Interviewer: The target is a type II toxin-antitoxin system RelE/ParE family toxin: MASIIWTTLAKSDLKEIFKYIARDSLYYGESFVKKIQYETKKLKDFPKMGRIVPEFNDENLREIIFQNYRIIYKIRDEEVAILTIFHLARIIKFIK

The starting design is an 84-residue minibinder: MSVEELISLFVKAASKSKADLRFALRYLEEWAKENAKKLSEEEIEKFLFVIRVFESELEDEEEEETEEELEEDIDEAMKKKKKQ

Backbone model:
Amino acid sequence: MASIIWTTLAKSDLKEIFKYIARDSLYYGESFVKKIQYETKKLKDFPKMGRIVPEFNDENLREIIFQNYRIIYKIRDEEVAILTIFHLARIIKFIK
Amino acid sequence: MSVEELISLFVKAASKSKADLRFALRYLEEWAKENAKKLSEEEIEKFLFVIRVFESELEDEEEEETEEELEEDIDEAMKKKKKQ
Repeated sequence: MASIIWTTLAKSDLKEIFKYIARDSLYYGESFVKKIQYETKKLKDFPKMGRIVPEFNDENLREIIFQNYRIIYKIRDEEVAILTIFHLARIIKFIK
Repeated sequence: MSVEELISLFVKAASKSKADLRFALRYLEEWAKENAKKLSEEEIEKFLFVIRVFESELEDEEEEETEEELEEDIDEAMKKKKKQ
């Protein structure tokens, strides 16, 4: 059984997701964030359940797709590191 | 060279060491800045994604949080939002 760790970037991503959704619904924001956490906990038992990230050629760099989010993680020795949670609409923020 | 070919080359280089990863990140960021107007939305998405993954992999492992620490921080943030 692998342990789960989170990078500071992944934690920041999760907080930003909560803040964004909570502007419209605090309840849905809380529910959505808890669902993401629930999905990542499955990786303790099934670290290879996600698909290999197609942009990288690395068997240990995988993702879970949850709605419009890519939950990116890396399999390490006896742990899984959640690296980032990436939303497709983030493109607009980069162009500036 | 295509965007996908460029990313593939830097992904391969970055796998060798953290120093190579830092170099790859800086080069990709500079390249994207100089060429952003020429890129499609799909190409920009790929650059943003790859950059985010590199940034996260460059973090010091000492700053990483356990699942319990994450849950406490997230719960605290949600409670603060409810009080507003």

How does it sit?

Designer: Binder helix 3 lies against target F56, I72 and F86. An acidic loop follows the target strand around W6, and helix 4 covers target K11 through F18. All structures and binding changes here are computed, not measured.

Interviewer: Take A36I+A77M. Binder A36, in helix 2, has no steady contact, and A77, in helix 4, grazes target K15 and F18. Help, hindrance or neither?

Designer: A predicted help, so this mutant becomes the parent for further substitutions. I36 reaches target I95, and M77 rests on K15 and F18. Both longer side chains probably bury more nonpolar surface, though their contributions can't be separated.

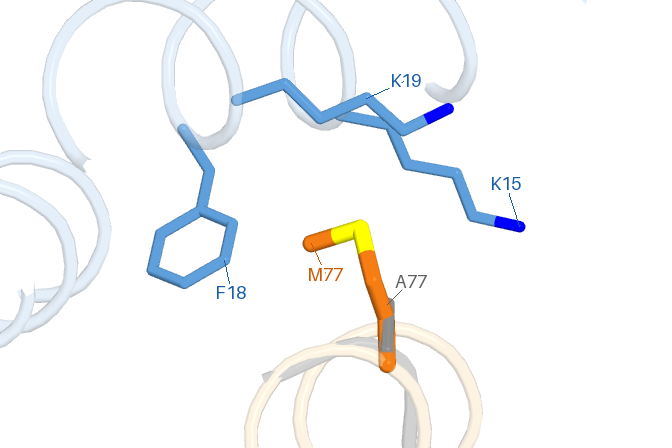
A77M with target K15, F18 and K19; in close-ups, the old side chain is gray, the new one orange and the target blue. Dashes in these pictures mark polar contacts in a single prediction; only those that persist from model to model count as bonds in the text.

Interviewer: Neither K33 in helix 2 nor E55 in helix 3 holds the target steadily. What's the outcome of K33G+E55Q?

Designer: No meaningful predicted shift, so the parent stays. G33 touches nothing and Q55 only brushes target L9, suggesting both positions are peripheral.

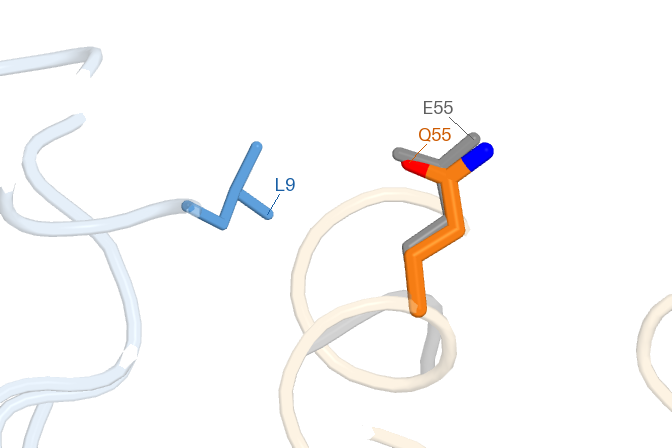
E55Q with target L9.

Interviewer: K37N+D75G changes residues in helices 2 and 4 that also lack steady contacts. Does it at least match the parent?

Designer: It matches it in the prediction, without replacing it. Neither new residue engages the target, which may explain the tolerance.

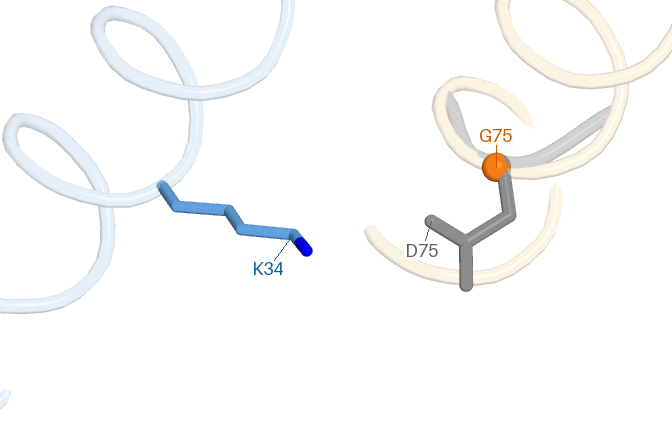
D75G with target K34.

Interviewer: In helix 3, F49 touches target V53, E55, F56, R70, I72 and F86, while E57 pairs with target K74 and touches L83. Does F49L+E57M gain or lose affinity?

Designer: It gains predicted affinity and becomes the parent. L49 keeps target E55, I72 and F86, and M57 keeps L83 without the salt bridge. Binder E45 now pairs with target R70, perhaps because leucine leaves more room.

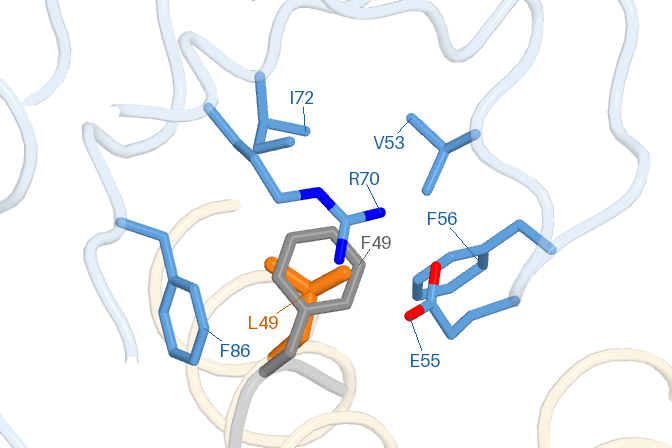
F49L with target V53, E55, F56, R70, I72 and F86.

Interviewer: V11, in helix 1, leans on target F56, and A32, in helix 2, has no steady partner. Would V11I+A32L be an upgrade?

Designer: Yes, a predicted upgrade, and it's carried forward. I11 still meets F56, and L32 stays off the target. The contacts don't explain the gain, though better packing within the binder is possible.

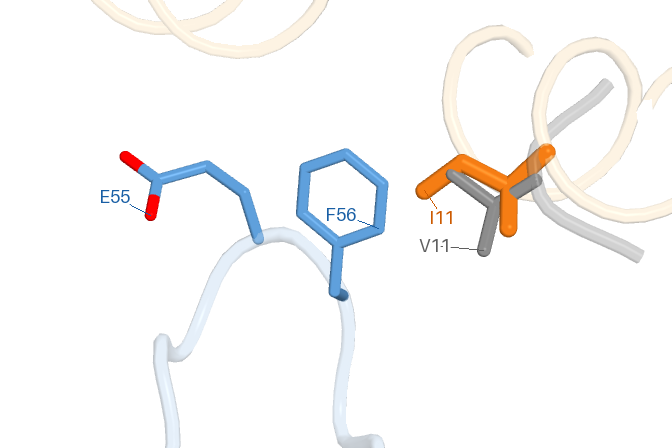
V11I with target E55 and F56.

Interviewer: In helix 4, E67 bonds backbone to backbone with target I4, touches K41 and pairs with K44. L70 lies on target W6 and K11. Is E67D+L70A bad news?

Designer: Neutral news, as modelled, so the parent stays. D67 keeps the backbone bond, hydrogen-bonds to W6 and pairs with K41 instead. A70 retains both neighbors, so the shorter residues seem sufficient.

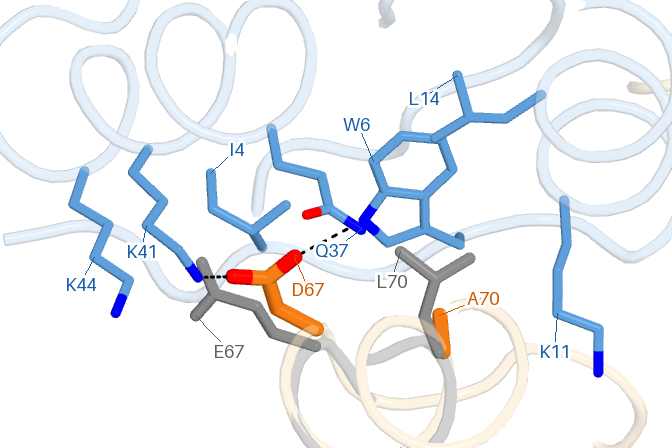
E67D+L70A with target I4, W6, K11, K41 and K44.

Interviewer: S56, in helix 3, hydrogen-bonds to target T7 and the L83 backbone. I74, in helix 4, touches target L14 and K15. Your verdict on S56T+I74Y?

Designer: A large predicted hindrance, so it's dropped. T56 loses both hydrogen bonds, and Y74 moves toward target F18, E30 and V33. The ring may be too bulky for isoleucine's site, but either substitution could be responsible.

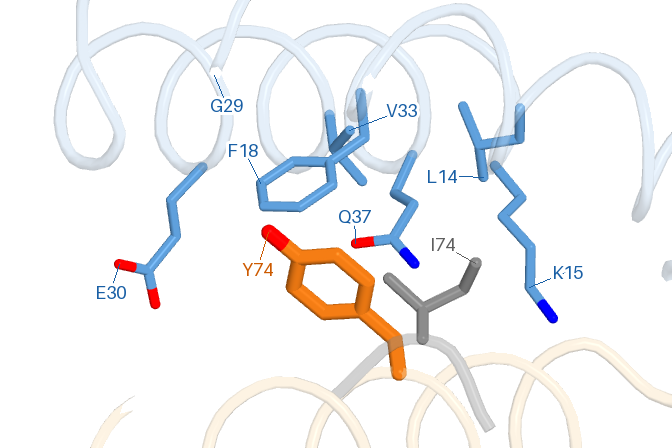
I74Y with target L14, K15, F18, E30 and V33.

Interviewer: F54, in helix 3, touches target F56, and M77 covers target K15 and F18. What comes of F54L+M77E?

Designer: A reduction in predicted binding, so we keep the parent. L54 still touches F56. E77 pairs with target K19 but leaves K15, and binder E67 loses its backbone bond. The new salt bridge may not repay those losses.

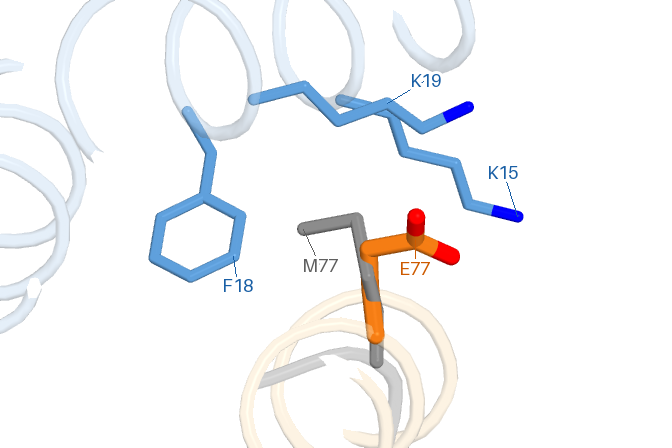
M77E with target K15, F18 and K19.

Interviewer: E65H+M77G changes that methionine and a loop glutamate that pairs with target K11 and bonds to the W6 backbone. Does it clear the parent's bar?

Designer: No, it's predicted to fall short. H65 keeps the backbone bond and gains a hydrogen bond to target T8, but loses the salt bridge. G77 loses its contacts, and glycine may also loosen the helix.

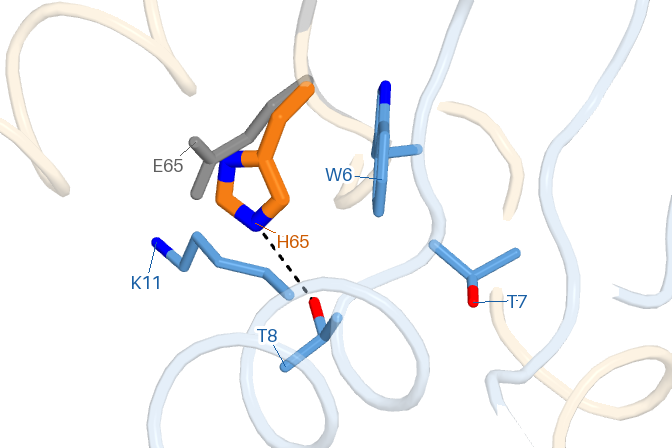
E65H with target W6, T7, T8 and K11.

Interviewer: M57 now barely reaches target L83, and loop residue E61 pairs with target R76. Does M57I+E61R lose or gain affinity?

Designer: It loses predicted affinity and is set aside. I57 remains marginal, while R61 puts positive charge beside R76. Repulsion is a plausible cause.

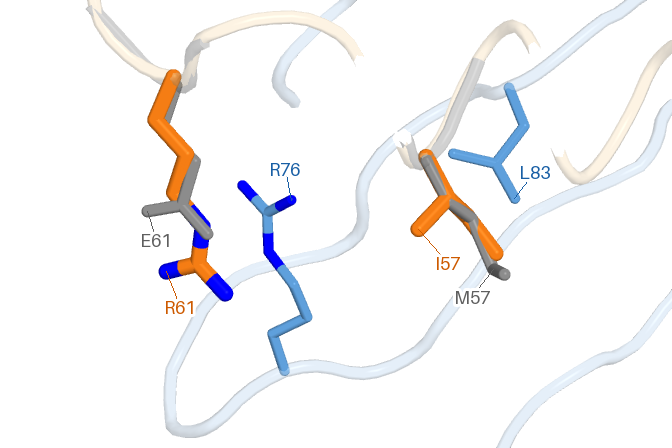
M57I+E61R with target R76 and L83.

Interviewer: R52, in helix 3, pairs with target D13 and touches L9, T84 and F86. Suppose it changes along with E61, in R52E+E61Q. An upgrade?

Designer: More of a wash in the prediction, so the parent stands. E52 keeps F86 but sits near the like-charged D13, and Q61 merely rests on R76. Both salt bridges appear dispensable, and the contacts don't explain why the like charges are tolerated.

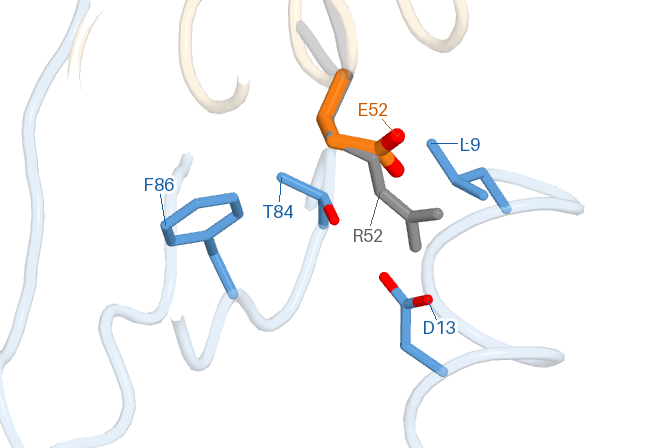
R52E with target L9, D13, T84 and F86.

Interviewer: L49 sits among target E55, R70, I72 and F86, and E71, in helix 4, pairs with target K41. Is L49N+E71L bad news?

Designer: Yes, predicted binding suffers badly, and it's discarded. The complex has no reliable modelled arrangement, so new contacts are unknown. Polar asparagine may suit that largely nonpolar site poorly, though E71L also removes a charge.

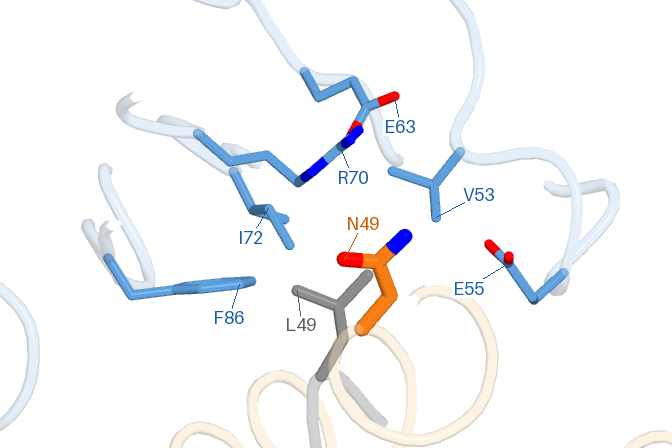
L49N with target V53, E55, R70, I72 and F86.

Interviewer: E45, in helix 3, pairs with target R70 and touches F86 and L88. M78, in helix 4, meets target F18 and E30. Does E45D+M78A help or hinder?

Designer: It hinders predicted binding greatly, so the parent stays. D45 loses the salt bridge and only skims its neighbors, while A78 loses F18. Both may simply be too short.

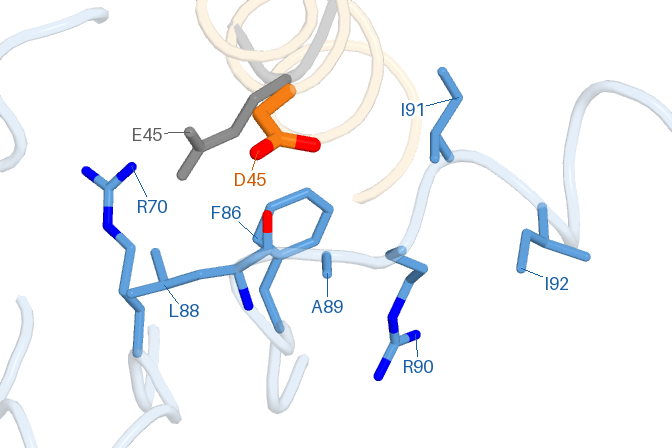
E45D with target R70, F86 and L88.

Interviewer: E41, in helix 3, touches target I92. Loop residue E64 lies on target I5 and T7 and pairs with R76, near the acidic E79. What follows from E41P+E64I?

Designer: A steep predicted reduction, so it isn't kept. P41 loses its contact, and I64 adds target W6 but gives up the salt bridge. Proline may also distort the helix.

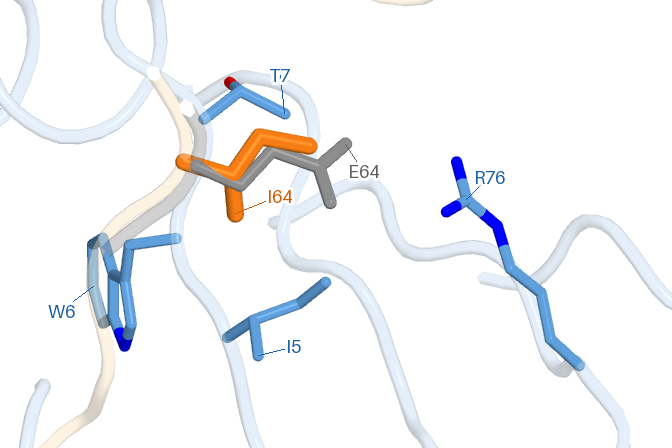
E64I with target I5, W6, T7 and R76.

Interviewer: L49W+E65S alters the leucine beside target I72 and the glutamate paired with target K11. Is it as good as the parent?

Designer: No, it's predicted to fall far short. W49 loses I72, and binder E45 loses target R70, F86 and L88, suggesting crowding. S65 keeps the backbone bond but only hydrogen-bonds to K11, which may add to the cost.

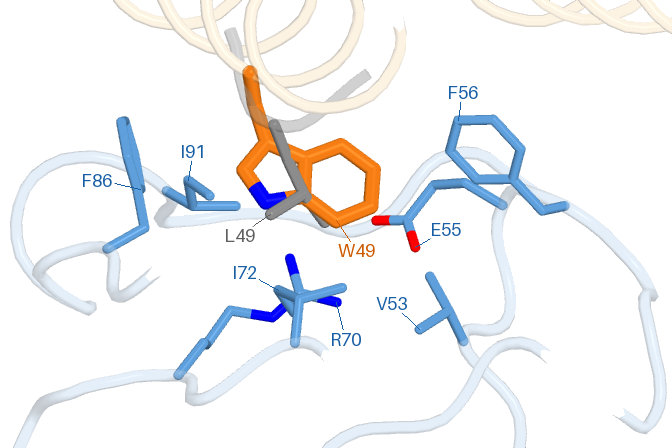
L49W with target E55, R70, I72 and F86.

Interviewer: E41 touches target I92, and binder E55 grazes target L9. Does E41M+E55R gain or lose?

Designer: Neither, by prediction, so the parent remains. M41 keeps I92, and R55 still only grazes L9. Charge seems unimportant at these edge positions.

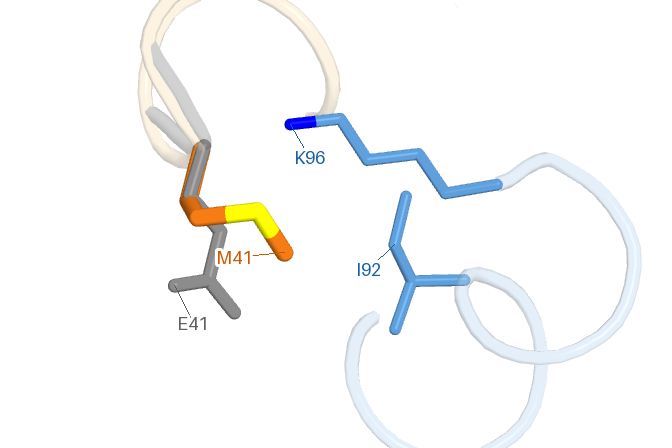
E41M with target I92 and K96.

Interviewer: S56G+L70V replaces the serine bonded to target T7 and L83 and the leucine on target W6 and K11. Would that be an upgrade?

Designer: No, a predicted wash, and it isn't adopted. V70 keeps both contacts. G56 loses the hydrogen bonds, so they look optional. The earlier threonine mutant may have suffered from branching or from its accompanying tyrosine.

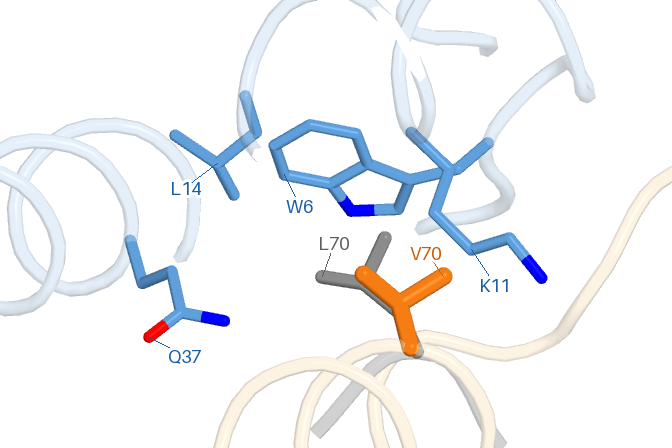
L70V with target W6, K11, L14 and Q37.

Interviewer: I11 meets target F56, and L48, in helix 3, touches target F86, I91 and I95. Is I11G+L48V bad news?

Designer: Yes, predicted binding suffers, so the parent stays. G11 hardly reaches F56, V48 loses I95, and binder E45 loses its salt bridge. Shrinking both probably leaves gaps.

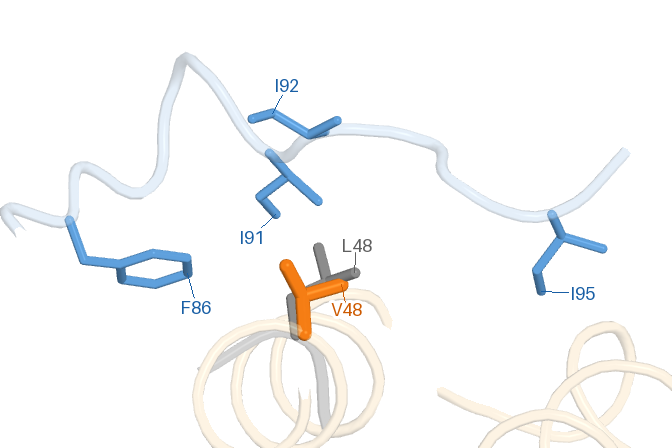
L48V with target F86, I91, I92 and I95.

Interviewer: Which design comes out best?

Designer: V11I+A32L+A36I+F49L+E57M+A77M, predicted to bind far better than the start, with a confidently modelled interface: MSVEELISLFIKAASKSKADLRFALRYLEEWLKENIKKLSEEEIEKFLLVIRVFESMLEDEEEEETEEELEEDIDEMMKKKKKQ

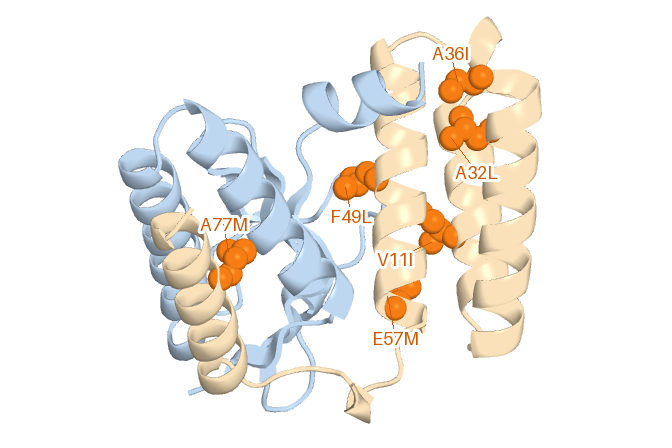
The final complex, with the target pale blue, the binder pale orange and side chains that differ from the start as orange spheres.

Interviewer: What does this target want from a binder?

Designer: Substitutions came in pairs, so single positions remain inferences. The predictions favor nonpolar side chains of fitting size: binder I11, V53 and F54 around target F56, I36 and L48 against target I95, and L49 between target I72 and F86. Along helix 4, they favor I74 against target L14, and M77 and M78 over target F18.

They also favor keeping binder E45, E64 and E65 paired with target R70, R76 and K11, along with the backbone bonds to target I4 and W6. Binder positions 52, 55 and 70 look tolerant.

They disfavor mutants with a polar or very bulky residue at 49, tyrosine at 74, proline at 41, positive charge at 61, or shortened side chains at 11, 45, 48, 77 and 78.